# Designing a minibinder for a Eucarida fatty-acid binding protein

The target is a cytosolic fatty-acid binding protein domain-containing protein from Eucarida.

Target sequence: MRPIAIVSPSSSDASLLPGCSYPSTKMAKIAGTFNMTSSEGFDDFMKEIGVGMMMRKLGSTSKPEVTFAQKGDEWTMKTSTAMKTTEIKFMLGQEFDESTVDGRECKTTFTMEGDNLVQLQKSKGKEVKYTRSFSDTEMTMVCESNGVKCSRVYKRA

Starting binder sequence: MSEEDFDKLFDKFREASYFAIAGPNGAFDLDELSDMLTEEELEKFLKYSRAFDEFYEENGYEDDDSGLTFEDIKEFFKKMEEKQ

In silico complex, binder last:
Amino acid sequence: MRPIAIVSPSSSDASLLPGCSYPSTKMAKIAGTFNMTSSEGFDDFMKEIGVGMMMRKLGSTSKPEVTFAQKGDEWTMKTSTAMKTTEIKFMLGQEFDESTVDGRECKTTFTMEGDNLVQLQKSKGKEVKYTRSFSDTEMTMVCESNGVKCSRVYKRA
Amino acid sequence: MSEEDFDKLFDKFREASYFAIAGPNGAFDLDELSDMLTEEELEKFLKYSRAFDEFYEENGYEDDDSGLTFEDIKEFFKKMEEKQ
Repeated sequence: MRPIAIVSPSSSDASLLPGCSYPSTKMAKIAGTFNMTSSEGFDDFMKEIGVGMMMRKLGSTSKPEVTFAQKGDEWTMKTSTAMKTTEIKFMLGQEFDESTVDGRECKTTFTMEGDNLVQLQKSKGKEVKYTRSFSDTEMTMVCESNGVKCSRVYKRA
Repeated sequence: MSEEDFDKLFDKFREASYFAIAGPNGAFDLDELSDMLTEEELEKFLKYSRAFDEFYEENGYEDDDSGLTFEDIKEFFKKMEEKQ
């Protein structure tokens, strides 16, 4: 397939030069499959967002596989376990509705902040932010709400 | 119920707990569990979860210091199932 040309020069500098379109190397690191290797602060984070003790303890024993894939402007984030695969689809900058486990309606967006993929969930009285950074070998997800943070690290498969 | 059947049920509860807390978005509607859990199984999951939480609150456990293991939770649920 032929690379997509960069559409419009809007300055006199290097932006006038590209004769082809190609994905940013930074965004190319998002695509892939990741397996969790460590988790810090997750229990305190889950308490902050209202998850009961049993679900925190039992749910924390699972280490699912996470896969990001891109098709055009549409991304898919897939989470797989032995019994179930879930996925969501998103486009950067486009808000969509989600429900939370406690039944509240959330407005969710995925954006890029620098090199990081940022998922922001807003509901009445609560804001939850997931910041994912990517390297050739790892994805790190920082979760935060109301000043409480956790960090989960995944190895690129 | 047989031990094998309970083990399968408990594995479903483990995955339901994961998708309740750490799925793709960190949250999802409990109705999305309907392809994993029957209505009866979902009722048990929620009942046993509340009973677990109440038991540990009454005994003054803090999550950090509880020492609770996966097997402790499984045994609690097994005892709840035996009370049927």

All structures and binding effects described here are computed, not measured.

## 1. What does Y56E do in helix 3?

The binder's Tyr56 lies against the target's Met53. With glutamate there, predicted binding is weaker and no reliable pose emerges, so the starting design remains the incumbent, the best so far. A charged carboxylate is probably a poor substitute for an aromatic ring beside methionine.

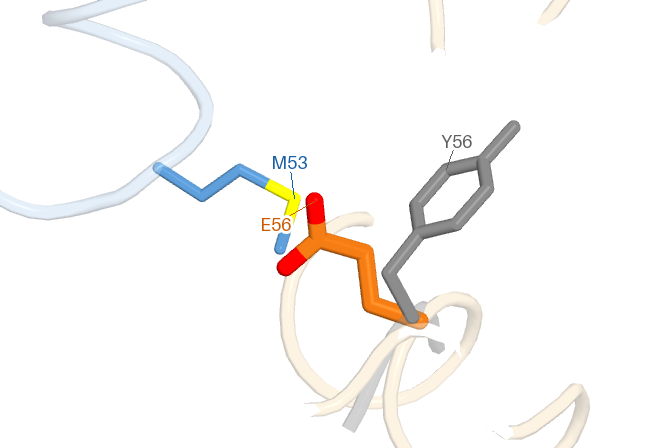
Y56E beside target Met53, overlaid on the earlier pose, with the old side chain gray, the new one orange and target residues blue. Only one of the repeated predictions is pictured each time, with dashes for its possible hydrogen bonds; the text goes by what most predictions agree on, which may be fewer bonds.

## 2. How does R14I fare in helix 1?

The binder's Arg14 contacts target Leu58 and hydrogen-bonds to Thr61, including its backbone. The change brings a large predicted loss and is dropped. The variant cannot be placed with confidence. Isoleucine has no side-chain donor, which may matter while the pose relies on those bonds.

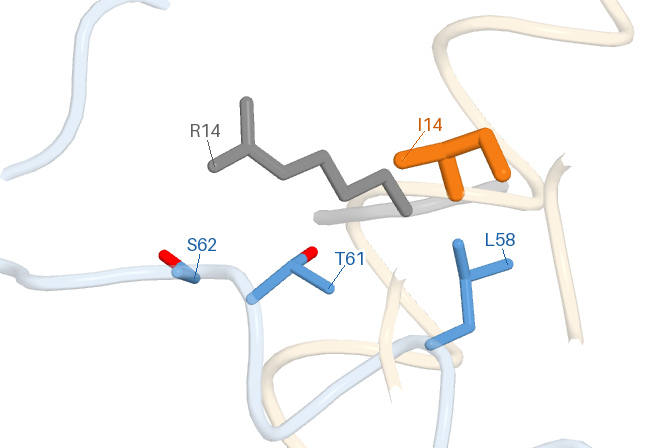
R14I overlaid on the earlier pose, near target Leu58, Thr61 and Ser62.

## 3. What follows from P24T?

Pro24, in the loop after the binder's first helix, rests on target strand residues Thr79, Thr86 and Ile88. The variant is predicted to bind more tightly and becomes the incumbent.

Thr24 only grazes target Met77, Thr79, Tyr130 and Arg132. Meanwhile, binder Tyr18 moves from target Pro64 and Thr79 to Leu58 and Gly59, and binder Tyr61 reaches Met53. Removing proline's constraint may let the binder settle differently.

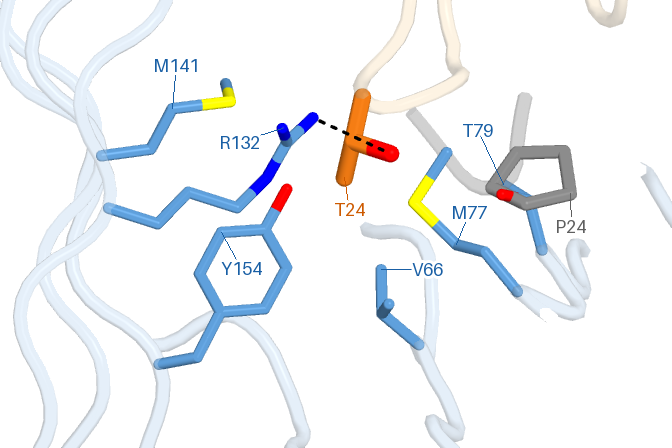
P24T, with the old binder overlaid on the new pose, near target Met77, Thr79 and Arg132.

## 4. What happens with A22I?

Ala22, in binder helix 1, lightly touches target Ser62, Pro64, Thr79 and Arg152. Predicted binding is about the same, and the incumbent stays. The pose shifts and Ile22 finds no steady partner, so the added bulk seems to rearrange contacts without improving them.

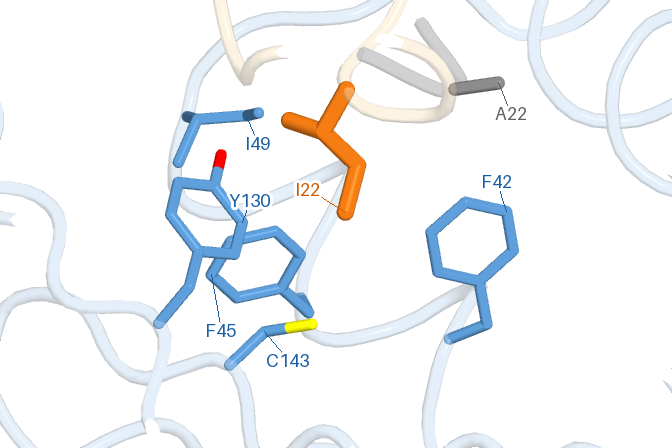
A22I, with the old binder overlaid on the new pose, near target Phe42, Phe45 and Tyr130.

## 5. How does I21V+L30P compare?

Binder Ile21, in helix 1, sits against target Met46, Met55 and Gly59, while Leu30, in helix 2, touches target Ser99. The pair makes little predicted difference and is not kept. Val21 still meets both methionines and trades Gly59 for Val51, while Pro30 brushes target Val101. Valine plausibly preserves the hydrophobic fit.

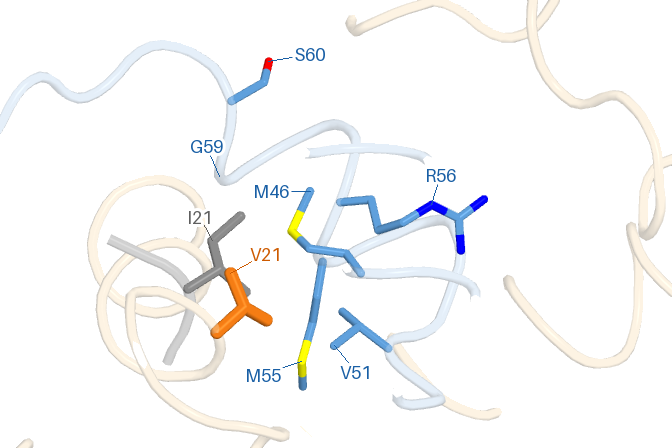
I21V among target Met46, Val51, Met55 and Gly59.

## 6. What about R14I+L30N?

In the incumbent, binder Arg14 only skims target Leu58, and Leu30 touches target Ser99. Predicted binding is essentially unchanged, so neither change is adopted.

Ile14 also skims Leu58, and Asn30 has no lasting target contact. Unlike in trial 2, the arginine has no bonds to target Thr61 to lose. That may explain the different outcome, though L30N could contribute.

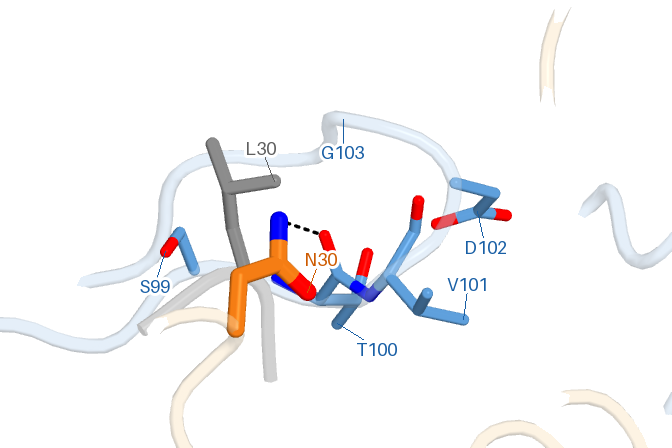
L30N near target Ser99, Thr100 and Val101.

## 7. What does A20M+G23N do to helix 1?

Binder Ala20 and Gly23 make only faint contact with target Val101 and Thr79, respectively. Together the changes give a predicted gain, and both are carried forward.

Met20 lies against target Met55 and Val101, while Asn23 meets Thr79 and hydrogen-bonds to Thr86. Binder Tyr18 also gains a backbone hydrogen bond to target Ser62. Each longer side chain appears to reach a chemically suitable partner, but their contributions cannot be separated.

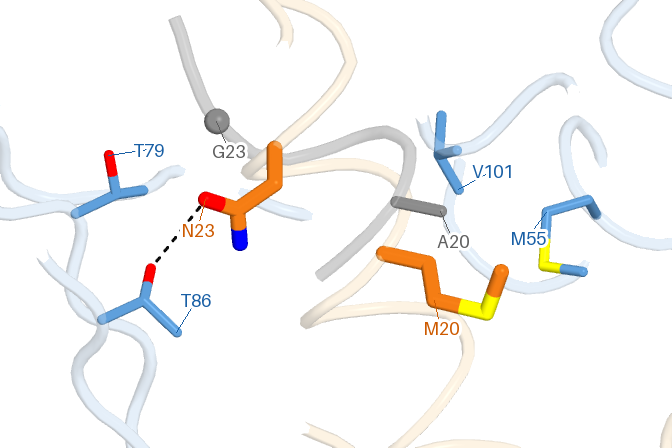
A20M+G23N with target Met55, Thr79, Thr86 and Val101.

## 8. What is the effect of E15L?

Glu15, in binder helix 1, leans on Met83 in a target loop. The variant is predicted to bind much more weakly and is set aside. It has no dependable pose. Leucine might seem a natural partner for methionine, and the known contact does not explain this result.

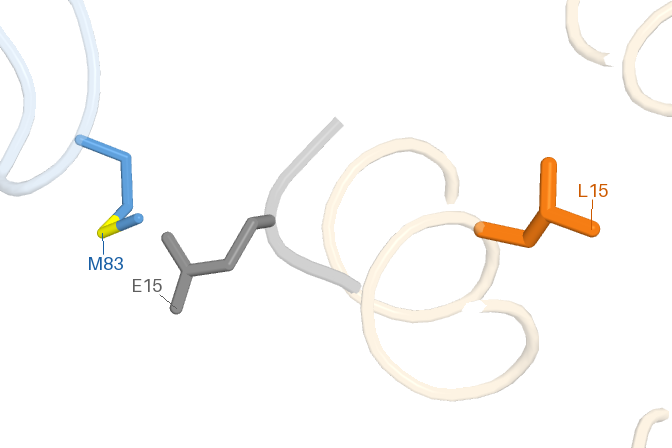
E15L overlaid on the earlier pose, beside target Met83.

## 9. How does I73F fare in helix 4?

Binder Ile73 nestles against Lys57 and Leu58 on a target helix. Predicted binding is far weaker with phenylalanine, so isoleucine stays. The ring keeps both partners and adds target Met54. The contacts alone do not account for the loss, though the ring may be too bulky for this spot.

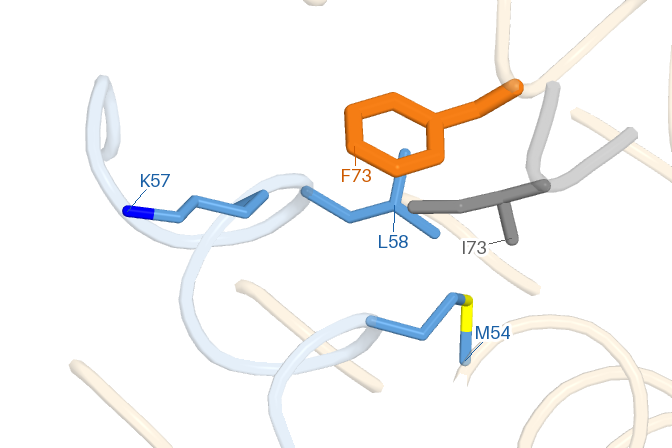
I73F against target Met54, Lys57 and Leu58.

## 10. What comes of S17A?

Ser17, in binder helix 1, contacts target Leu58. Predicted binding is stronger with alanine, which joins the incumbent. Ala17 touches the same leucine. The likely benefit is losing a hydroxyl beside a nonpolar surface, along with alanine's greater preference for helices.

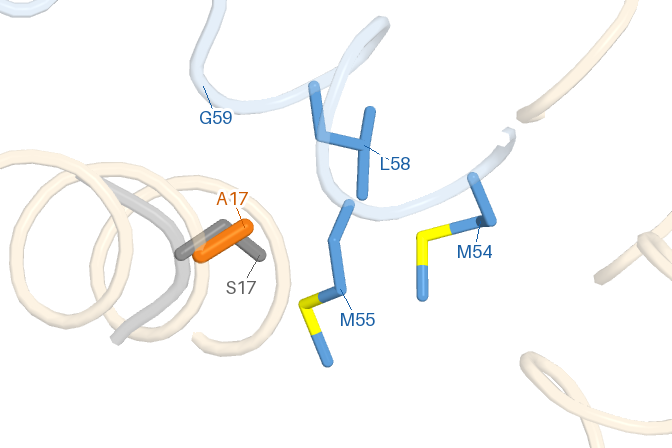
S17A near target Met54, Met55, Leu58 and Gly59.

## 11. What does F70Q do?

Phe70, in binder helix 4, rests on target Leu58. The change yields a predicted gain and is kept.

Gln70 still touches Leu58 and now hydrogen-bonds to the target backbone at Lys57 and Leu58. Binder Ile73 also reaches target Met54. The amide may satisfy exposed carbonyls near the end of the target helix, which a phenyl ring cannot do.

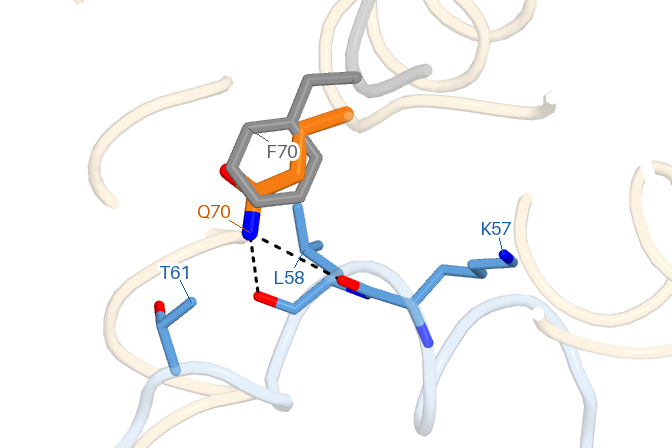
F70Q with target Lys57, Leu58 and Thr61.

## 12. How does S49N compare?

Ser49, in binder helix 3, just brushes target Met54 and Met55. The result is a predicted loss, and the incumbent stands. Asn49 presses more closely on Met54, while binder Phe52 loses target Met53 and binder Tyr18 loses target Ser62. A larger polar group may sit awkwardly among these methionines.

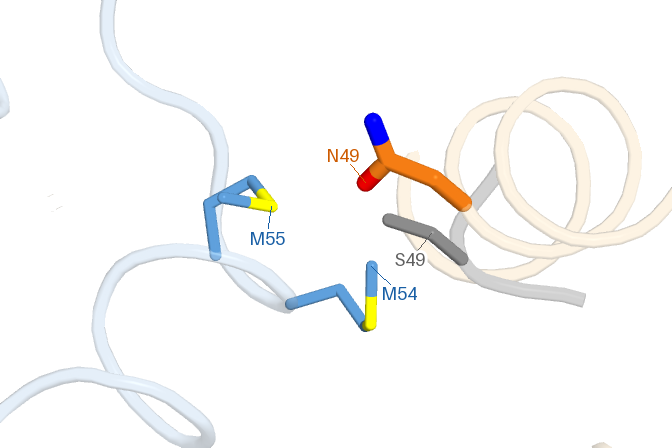
S49N beside target Met54 and Met55.

## 13. What happens with Y18N+Q70D?

Binder Tyr18 touches target Gly59 and Ser62, hydrogen-bonds to Thr61 and makes a backbone bond to Ser62. Binder Gln70 bonds to the target backbone at Lys57 and Leu58. Predicted binding holds roughly level, and the pair is not adopted.

Asn18 retains the Ser62 contact and backbone bond, while Asp70 only grazes Lys57 and Leu58. The lost hydrogen bonds therefore seem dispensable in this combination, and part of the gain in trial 11 may come from removing phenylalanine.

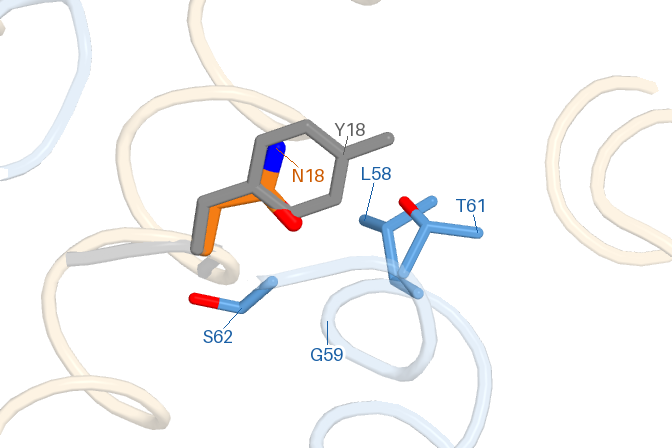
Y18N near target Leu58, Gly59, Thr61 and Ser62.

## 14. What is the effect of D65A?

Asp65, in the binder loop between helices 3 and 4, has only slight contact with target Lys57. A large predicted loss follows, so aspartate stays.

Ala65 makes a backbone hydrogen bond to Lys57, but binder Gln70 loses its bond to that residue and binder Arg14 leaves target Leu58. Aspartate may shape the loop or complement the nearby positive charge, although its faint contact hardly explains so large an effect.

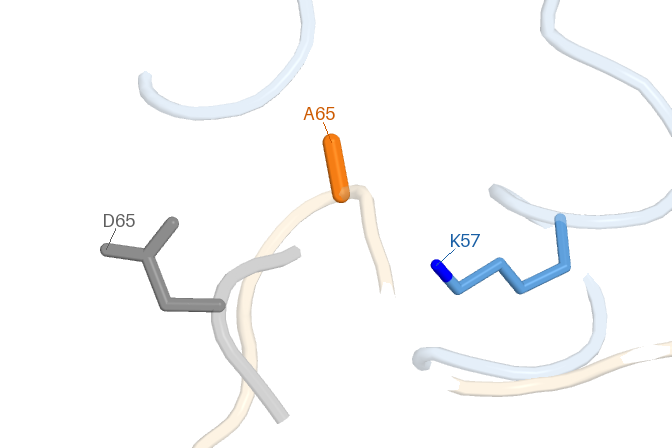
D65A, with the old binder overlaid on the new pose, beside target Lys57.

## 15. How does F45V+I73H fare?

Binder Phe45, in helix 3, covers target Met54 and Met55, and Ile73 touches target Met54, Lys57 and Leu58. This variant is predicted to bind far more weakly and is discarded.

No trustworthy pose is found. Valine offers less hydrophobic surface, and histidine introduces a polar ring, so either could be responsible. Together with trial 9, the result suggests that rings suit position 73 poorly.

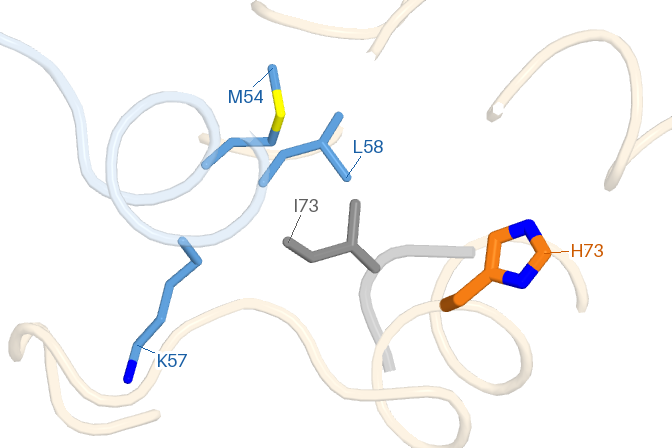
I73H overlaid on the earlier pose, near target Met54, Lys57 and Leu58.

## 16. What does A17H+I21H do?

Binder Ala17 meets target Leu58, and Ile21 sits among target Phe42, Met46, Met55 and Gly59. Predicted binding is much weaker, leaving the incumbent in place. The model gives no convincing pose. Polar rings probably fit badly on this nonpolar surface, though neither histidine is tested alone.

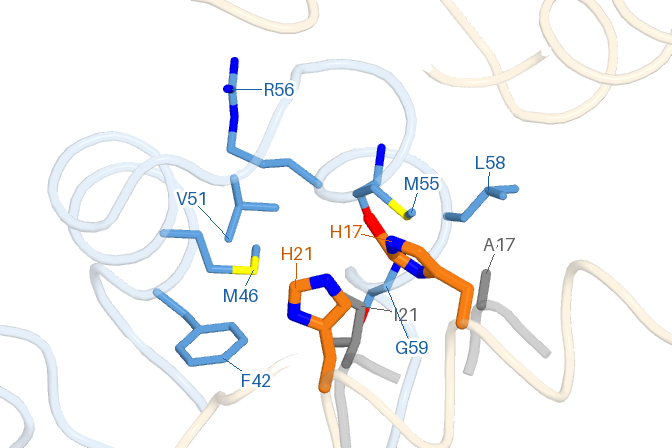
A17H+I21H among target Phe42, Met46, Met55, Leu58 and Gly59.

## 17. What follows from E32M+T69S?

Glu32, in binder helix 2, touches target Lys84 and Thr86, forming a salt bridge and a backbone hydrogen bond with the lysine. Binder loop residue Thr69 has no consistent target contact. The pair is predicted to bind more tightly and becomes the incumbent.

Met32 keeps only the backbone bond, and Ser69 still lacks a steady partner. Elsewhere, binder Tyr61 and Asp65 reach target Met53, and Asp65 gains a salt bridge to target Arg56. The benefit may come indirectly through that loop, but neither change can be credited alone.

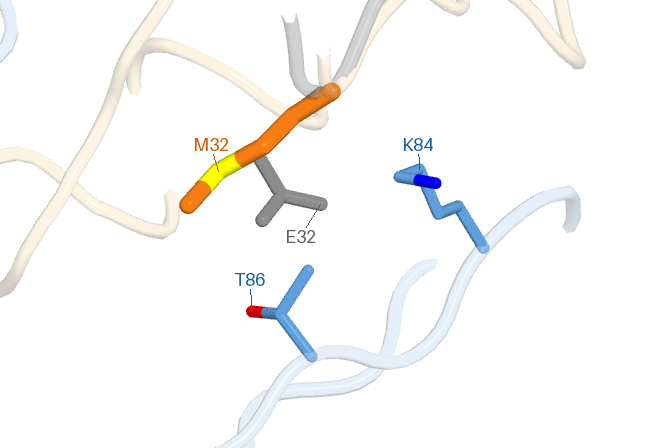
E32M near target Lys84 and Thr86.

## 18. How does E57R compare?

Glu57, in binder helix 3, lightly touches target Met53. Reversing its charge leaves predicted binding about the same, and glutamate is retained. Arg57 makes the same glancing contact, suggesting that charge matters little at this edge.

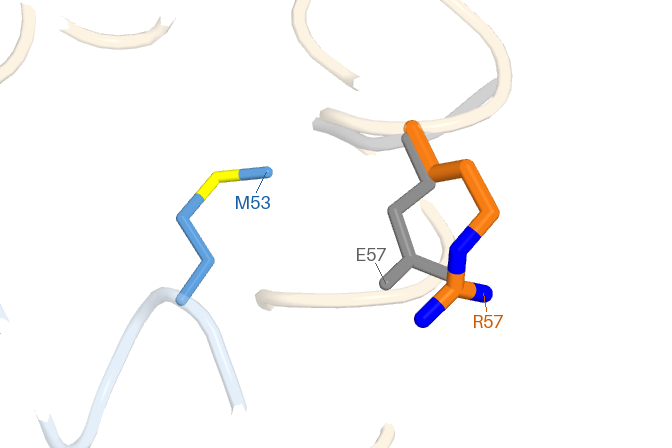
E57R beside target Met53.

## Which design is best overall?

The incumbent from trial 17 carries S17A+A20M+G23N+P24T+E32M+T69S+F70Q. It shows a large predicted gain over the start, and its interface is modelled with confidence.

Final binder sequence: MSEEDFDKLFDKFREAAYFMIANTNGAFDLDMLSDMLTEEELEKFLKYSRAFDEFYEENGYEDDDSGLSQEDIKEFFKKMEEKQ

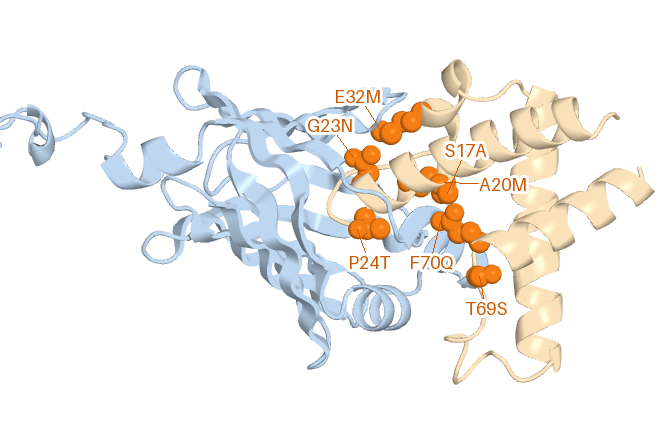
The final complex, with the target pale blue, the binder pale orange and side chains that differ from the start shown as orange spheres.

## What does this target want from a binder?

The predictions favor nonpolar cover for the target helix bearing Met53, Met54, Met55 and Leu58. Binder Phe45, Phe52, Tyr56 and Phe77 supply aromatic rings against its methionines, and Phe10 meets Leu58. The preferred design has a small alanine at 17, methionine at 20 and branched aliphatic residues at 21 and 73, with Ile21 also reaching target Phe42 and Met46.

Around that patch, the predictions favor selected polar groups. Binder Asn23 bonds to target Thr86, and Gln70 to the target helix backbone, though aspartate at 70 is tolerated alongside Y18N. Binder Asp65 pairs with target Arg56 and Lys57, and Glu15 is best retained beside target Met83. Threonine is preferred to proline at binder position 24, in a stretch that makes backbone hydrogen bonds to target Glu98, Ser99, Gln119 and Tyr130.

The models argue against glutamate at binder position 56, leucine at 15, asparagine at 49, alanine at 65, rings at 73 and paired histidines at 17 and 21. They also caution against removing Arg14 in a pose where it bonds to target Thr61. Added contact alone is an unreliable guide to predicted binding, since size and polarity must also suit the site.